# A minibinder against a SAM-dependent methyltransferase

The starting design is a 71-residue, four-helix minibinder modelled against a SAM-dependent methyltransferase, or possibly one domain of it.

Target sequence: MTVTNPVGAAPSEVPGAARQRVRLTPRLRAVLAAVPAADSVADIGAGGGQVALALRERGLEVIATELTEAGHALLPPELDRRCGDGLQGLVPGEVEGAVLAGLGGHSIIRILTRSPAVVASLAWLVLQPQQHSEALEQWLSDANYRVEQRSGVMERGRSYTVLRARPPA

Starting design: MDIDDIIEYLADGDPDSEEYARYAALAADYYRDYMARNGMTPEELLEYARDNYDDYENRFLYAVVDFIEAQ

Backbone model:
Amino acid sequence: MTVTNPVGAAPSEVPGAARQRVRLTPRLRAVLAAVPAADSVADIGAGGGQVALALRERGLEVIATELTEAGHALLPPELDRRCGDGLQGLVPGEVEGAVLAGLGGHSIIRILTRSPAVVASLAWLVLQPQQHSEALEQWLSDANYRVEQRSGVMERGRSYTVLRARPPA
Amino acid sequence: MDIDDIIEYLADGDPDSEEYARYAALAADYYRDYMARNGMTPEELLEYARDNYDDYENRFLYAVVDFIEAQ
Repeated sequence: MTVTNPVGAAPSEVPGAARQRVRLTPRLRAVLAAVPAADSVADIGAGGGQVALALRERGLEVIATELTEAGHALLPPELDRRCGDGLQGLVPGEVEGAVLAGLGGHSIIRILTRSPAVVASLAWLVLQPQQHSEALEQWLSDANYRVEQRSGVMERGRSYTVLRARPPA
Repeated sequence: MDIDDIIEYLADGDPDSEEYARYAALAADYYRDYMARNGMTPEELLEYARDNYDDYENRFLYAVVDFIEAQ
């Protein structure tokens, strides 16, 4: 692999980035726990693919998406990897459910609003807003989503909400 | 406006908006200078963030890197 370090000493911290080392964190474990028994799932904004890979190991068929080409290129190559904004890269009915985790609450609302045909085809959603969770929950209520499970998880002193919801019939 | 304010906006802003593009350009200038000072490529910046931080929380860096590479 790399015989030498081609870059000088890496900084101890990248400004603006999250401070947690890459691993399956309490928040990501709570997201995984909220995913019901299913045959297929899309992991929207999959990041480094930890949730997607864990779901694949559980036996689900997984589609992993990223917004940017740079993020898409870093997804594990064994996944069905797609580059696109939110649910726009999916065909309605292609997966049973979707995970939208680590996204801002307004981003989640925007993603769900922009792809009504895909959303209508989903049996369930697992949602974990990084911020603006109150706005997301109010929007789900106003849009007649059924929240079937709501849990909290603490990670590095910050509280996160994980929701399992069903789109309106 | 500091980098933390820019990052907070980019984490939940509408990527199709002109405002998002302005904030992404500001972040790109910041991280371009950061990468130059630390001898990093855009891919190395993303890999460093992935290896050391929660990948979901680093989504804004993916947008910044994509913007830089599109120039």

Binder helix 1 meets the target around G104 to S107, and the following loop reaches target R110 and R114. Helices 2 and 3 lie along the target's N-terminal stretch, while helix 4 runs past target G45, G47 and E66. All structures and binding outcomes here are predictions, with no affinity measurements behind them. Each mutant is compared with the reference, the best design so far.

## Polar contacts and the N-terminal stretch

What do D to A at position 12, Y to H at 30, E to Q at 57 and R to K at 59 do to affinity? D12 hydrogen-bonds to target H106, S107 and H132, and Y30 touches target P15. E57 and R59 form salt bridges with target R156 and E66, respectively.

They reduce predicted affinity, and no reliable pose emerges. Alanine cannot make aspartate's side-chain hydrogen bonds, one possible cause among several.

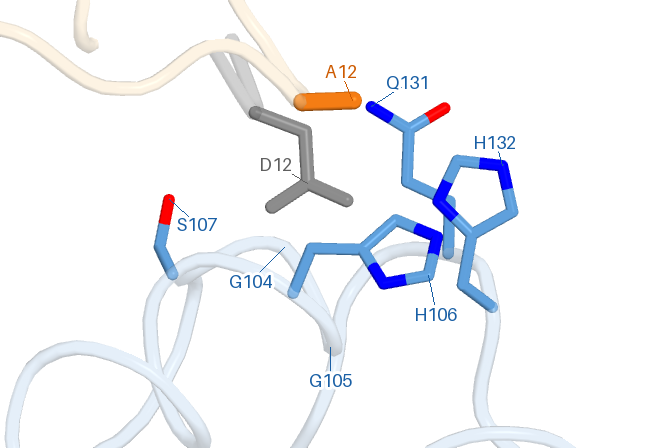
D to A at binder position 12 near target H106, S107 and H132, with the old side chain gray, the new one orange and target residues blue. Here and below, any dashes link polar atoms that lie close in one sampled model; the text goes by what most predictions agree on, which may be fewer bonds.

With M to V at position 40 and E to M at 44, does the binder become less sticky? M40 rests on target P11, while E44 has no lasting contact.

Yes, it is predicted to be less sticky, and its placement is uncertain. Shorter valine may fail to reach the proline.

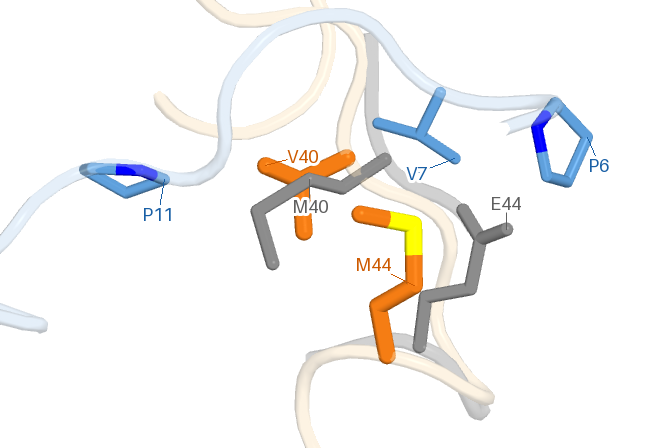
M to V at 40 and E to M at 44, near target P6, V7 and P11.

Do P to M at position 15 and D to S at 54 impair binding? Binder P15 touches target L67, and D54 pairs with target R27.

Yes, predicted binding is impaired, with no dependable pose. Losing proline's rigidity may loosen its loop, though either replacement could be responsible.

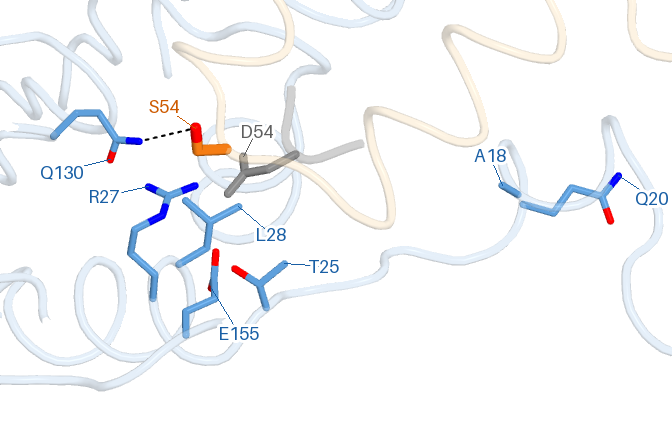
D to S at 54, near target Q20, R27 and E155.

Which way does binding move with Y to E at position 31 and E to I at 44? Y31 lies against target P15 and hydrogen-bonds to its backbone, while E44 has no regular partner.

Downward, in the prediction, and the mutant finds no clear seat. Glutamate is probably a poor substitute for a ring against proline.

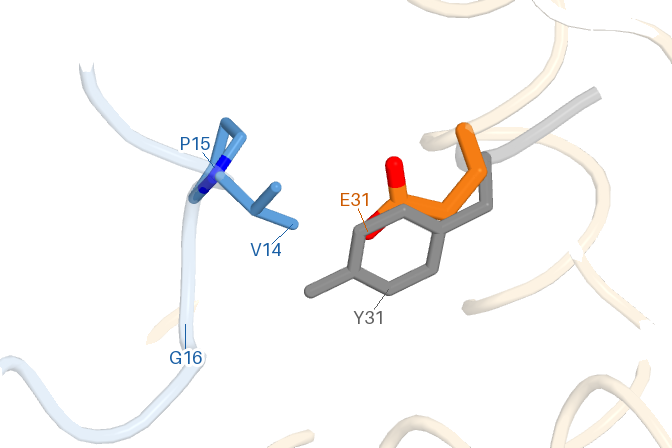
Y to E at 31, near target V14, P15 and G16.

## The edges of the interface

Is binding impaired by E to D at position 8, A to N at 11, D to E at 51 and N to L at 58? The old residues only graze the target: E8 and A11 near Q131, D51 near R21, and N58 near A17.

Not at all; predicted binding is greatly enhanced, and this mutant becomes the reference. E51 rests on target P15, and binder R59 gains a hydrogen bond to the target's G102 backbone. D8, N11 and L58 touch only lightly, so the contacts hardly explain so large a gain.

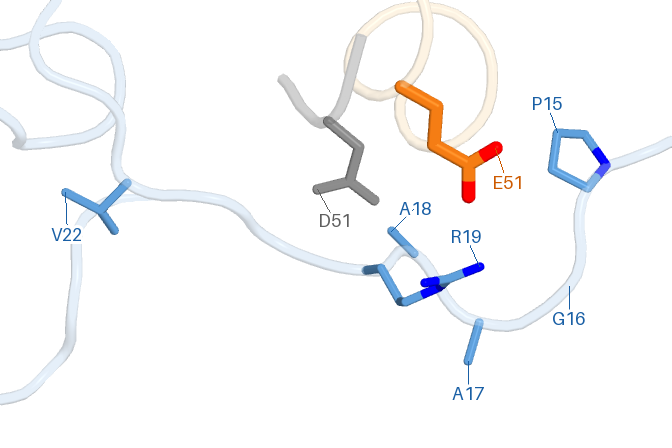
D to E at 51, near target P15, R19 and V22.

What do D to E at position 4 and E to R at 69 do to affinity? D4 hydrogen-bonds to the target's N5 backbone, and binder E69 has no stable contact.

They raise predicted affinity, and both are carried forward. E4 lies against target T4, and R69 brushes target A70. These modest contacts leave the cause unclear.

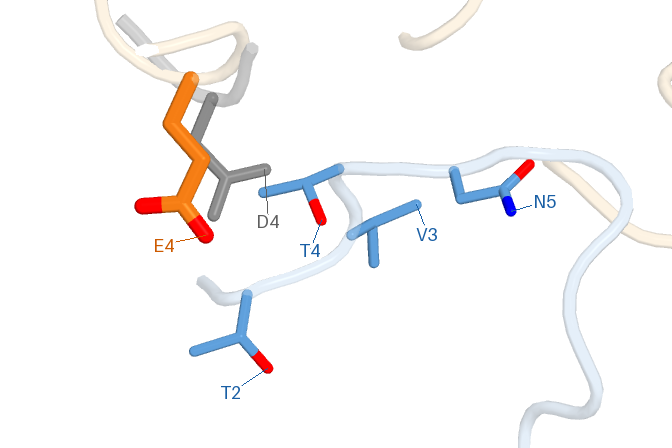
D to E at 4, near target T4 and N5.

With E to R at position 4 and D to I at 16, is the binder less sticky? E4 touches target T4, while D16 pairs with target R114 but sits near target D85.

Yes, far less sticky by prediction, with no trustworthy pose. Removing two acids may weaken attraction to the target's arginines.

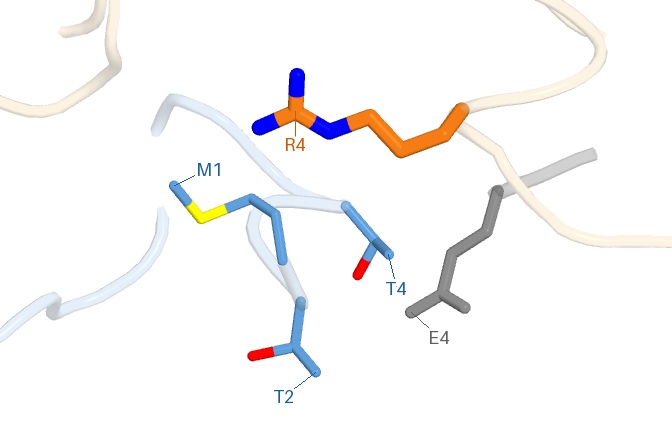
E to R at 4, near target M1, T2 and T4.

Do Y to Q at position 34 and R to Y at 69 impair binding? Y34 now rests on target N5, and R69 skims target A70.

Yes, modelled binding is impaired. Q34 touches target P11 instead, and Y69 finds no steady partner. Glutamine may offer less packing surface than the ring.

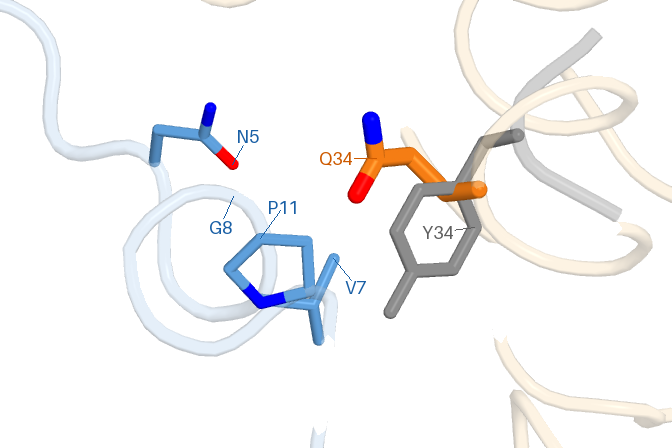
Y to Q at 34, near target N5 and P11.

## Helix 4 and the binder's loops

Which way does binding move with D to E at position 12, L to Y at 58, R to H at 59 and R to N at 69? D12 bonds to target H106, S107 and H132, and R59 to target G45, G102 and E66. L58 and R69 make little or no contact.

Sharply downward, the prediction says, and the pose shifts. E12 still bonds to the target backbone but loses the hydrogen bond to H132, while Y58 bonds to target G48. H59 reaches target E66 but loses the salt bridge and backbone bonds, suggesting that arginine's length and charge matter.

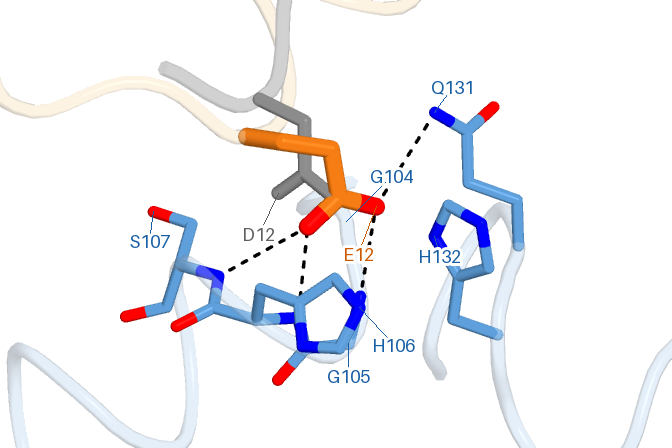
D to E at 12, near target G105, H106, Q131 and H132.

Is binding impaired by F to A at position 60 and D to N at 66? F60 grazes target P6, and D66 contacts target T68, E69 and A70.

No, it is predicted to improve, giving a new reference. A60 has no steady contact, and N66 keeps only target T68. The pose shifts, and binder D8 and N11 gain hydrogen bonds to target Q131, G104 and S107. Helix 1 may simply sit better.

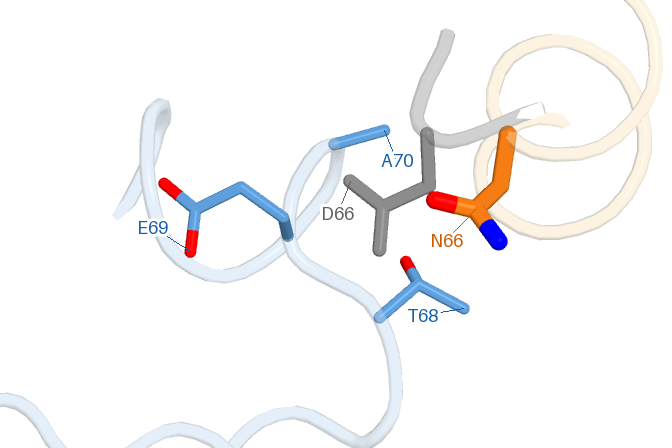
D to N at 66, near target T68, E69 and A70.

What do D to V at position 54 and E to S at 57 do to affinity? D54 pairs with target R27 close to target E155, while E57 currently has no stable partner.

They greatly reduce predicted affinity and leave the pose unresolved. Removing both acids may be too costly near target R27 and R156.

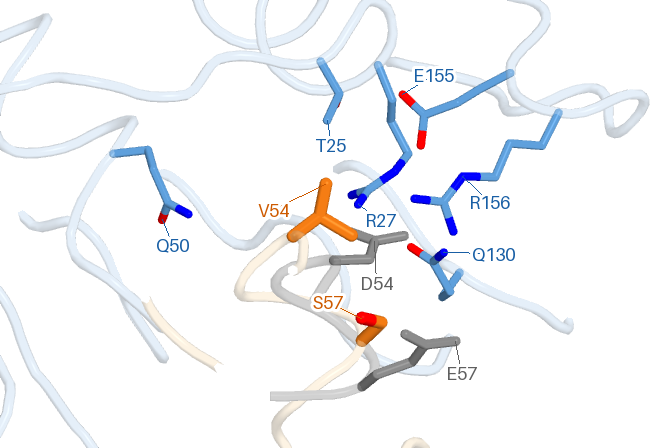
D to V at 54 and E to S at 57, near target R27, E155 and R156.

With G to D at position 13 and D to E at 14, is the binder less sticky? G13's backbone bonds to target R110, and D14 lies against it while pairing with target R114.

Yes, it is expected to be much less sticky, with no convincing pose. Another charge in this acidic loop, or a longer side chain at 14, may disturb its shape.

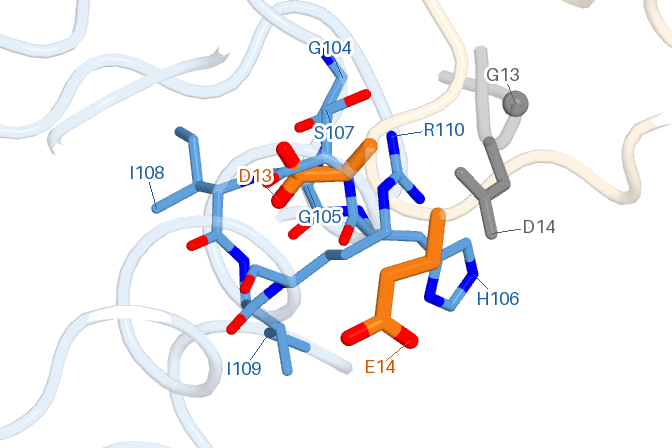
G to D at 13 and D to E at 14, near target S107 and R110.

Do P to W at position 15, E to N at 44, R to L at 50 and R to M at 59 impair binding? Binder P15 touches target L67, E44 has no lasting contact, and R50 brushes target L74. R59 bonds to target G45, A101, G102 and E66.

Yes, severely in the prediction, and no reliable pose remains. Methionine cannot reproduce arginine's polar bonds, and tryptophan may crowd the loop.

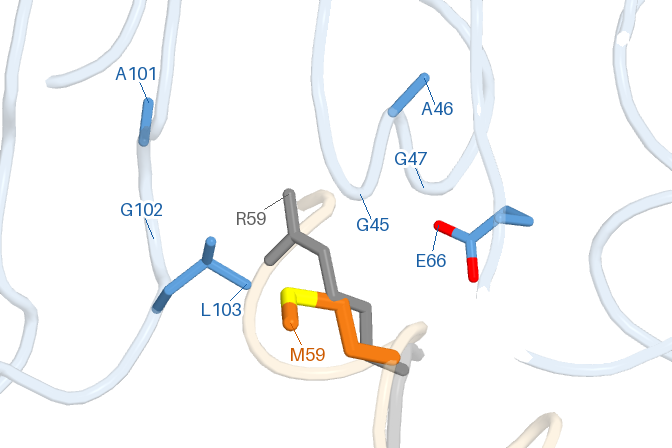
R to M at 59, near target G45, E66 and G102.

## The surface from target R27 to L74

Which way does binding move with N to R at position 11, Y to F at 34, Y to F at 62 and A to S at 63? N11 bonds to target G102, G104 and S107, and Y62 to the target's G47 backbone. Y34 and A63 make little or no contact.

Predicted binding falls steeply, and the pose shifts. R11 only grazes target G104, F62 keeps its packing without the hydrogen bond, and F34 and S63 have no steady partners. The lost polar bonds probably contribute.

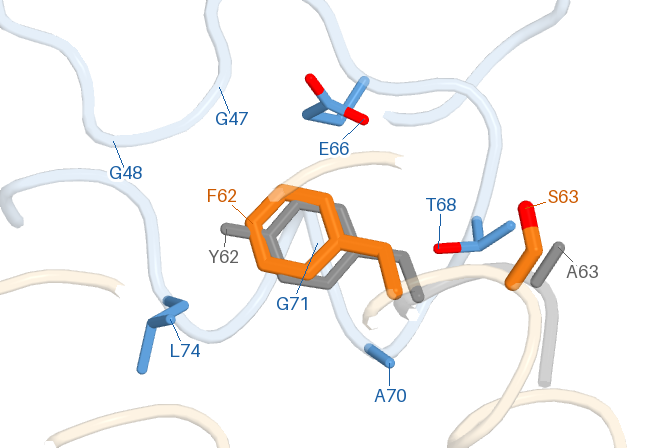
Y to F at 62 and A to S at 63, near target G47, E66, T68 and L74.

Is binding impaired by G to L at position 13, R to L at 50, Y to F at 53 and D to V at 54? G13 bonds to target R110, R50 skims target L74, and Y53 has no regular contact. D54 pairs with target R27 near target E155.

No, computed binding is enhanced, and this becomes the reference. L50 settles on target L74 and V54 on target R156, while L13 and F53 make little or no contact. In the shifted pose, binder D8 and E57 pair with target R158 and R156, respectively, and D16 loses its salt bridge. L50 and V54 both appear in earlier losing mutants, so their value seems to depend on accompanying residues, perhaps E57 and R59.

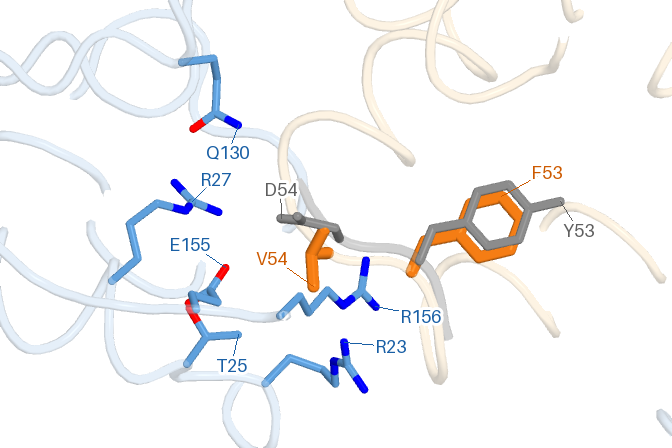
D to V at 54 and Y to F at 53, near target R27, E155 and R156.

What do D to E at position 8, L to Y at 50, D to V at 55 and R to Y at 59 do to affinity? D8 pairs with target R158, and D55 with target R27. L50 touches target L74, and R59 bonds to target G45 and G102.

They reduce predicted affinity greatly, leaving the placement uncertain. Valine cannot form a salt bridge, and tyrosine probably cannot mimic arginine's backbone bonds.

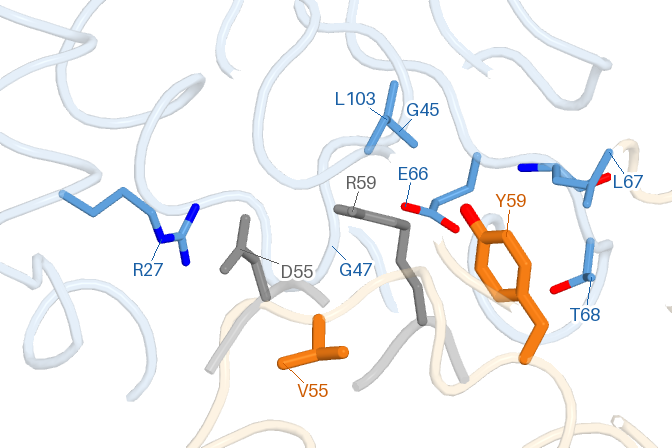
R to Y at 59 and D to V at 55, near target R27, G45 and E66.

With L to E at position 50, L to S at 58, R to H at 59 and Y to H at 62, is the binder less sticky? L50 and Y62 rest on target L74, L58 brushes target G47 and G48, and R59 bonds to target G45 and G102.

Yes, far less sticky in the model, with no settled pose. More polar side chains probably suit target L74 poorly, and histidine lacks arginine's reach.

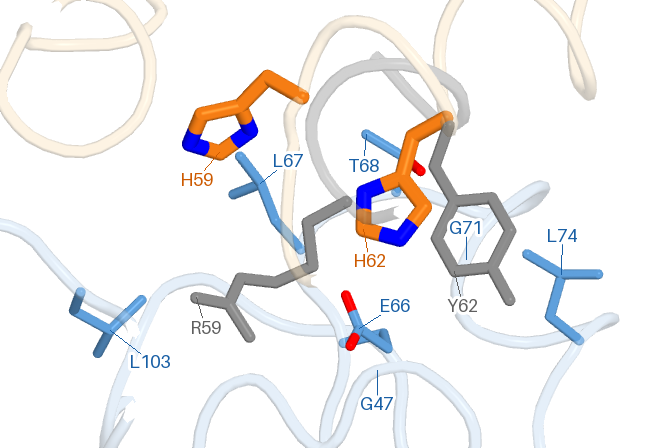
Y to H at 62 and R to H at 59, near target G47, E66 and L74.

Do L to F at position 46, L to F at 50, E to R at 51 and F to L at 53 impair binding? L46 grazes target L74 and L50 rests on it, while E51 and F53 lack steady contacts.

Yes, predicted binding is heavily impaired. Both new rings touch target L74, while R51 and L53 find no partners. The pose shifts, and binder D55, R59 and Y62 lose some packing, so the added bulk may displace helix 4.

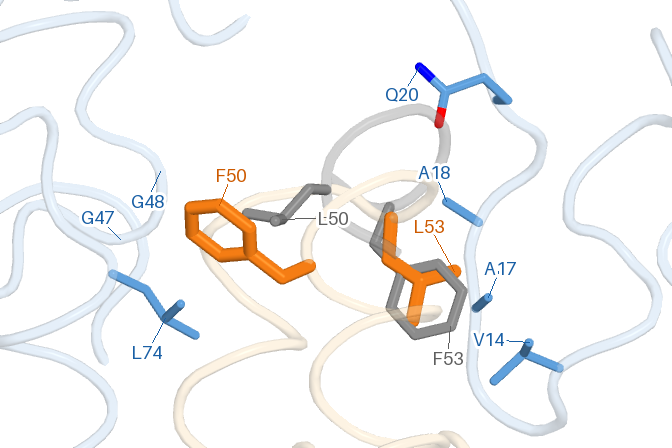
L to F at 50 and F to L at 53, near target G47, G48 and L74.

## What this target wants from a binder

The best design is the mutant that brings in L13, L50, F53 and V54. It also carries E4, D8, N11, E51, L58, A60, N66 and R69. Its modelled interface is confident, and it is predicted to bind far better than the start.

Final design: MDIEDIIDYLNDLDPDSEEYARYAALAADYYRDYMARNGMTPEELLEYALENFVDYELRALYAVVNFIRAQ

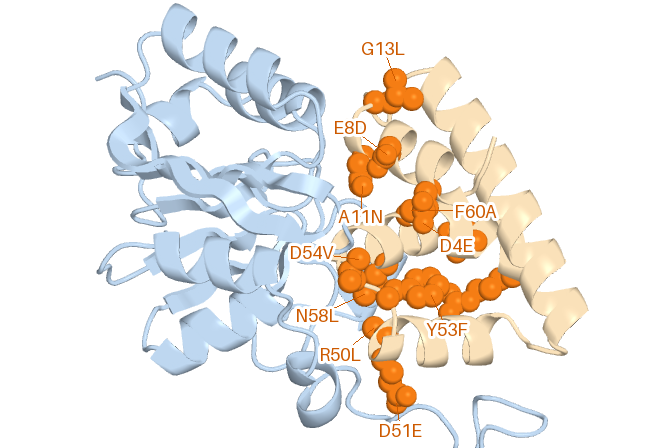
The final complex, with the target pale blue, the binder pale orange and side chains that differ from the start as orange spheres.

Every mutant combines replacements, so individual preferences are inferred. The predictions favor short polar residues at binder positions 11 and 12, against target G104 to S107, and arginine at 59, reaching the target's G45 and G102 backbone. They favor acids at 8, 14, 55 and 57, facing target R158, R114, R27 and R156, respectively. Packing is best served by proline at 15 against target L67, and by leucine at 50 and tyrosine at 62 against target L74.

The predictions argue against replacing binder D12, P15, R59 or Y62, even with similar residues, against adding rings at 50, and against removing the acids at 54 and 57 together.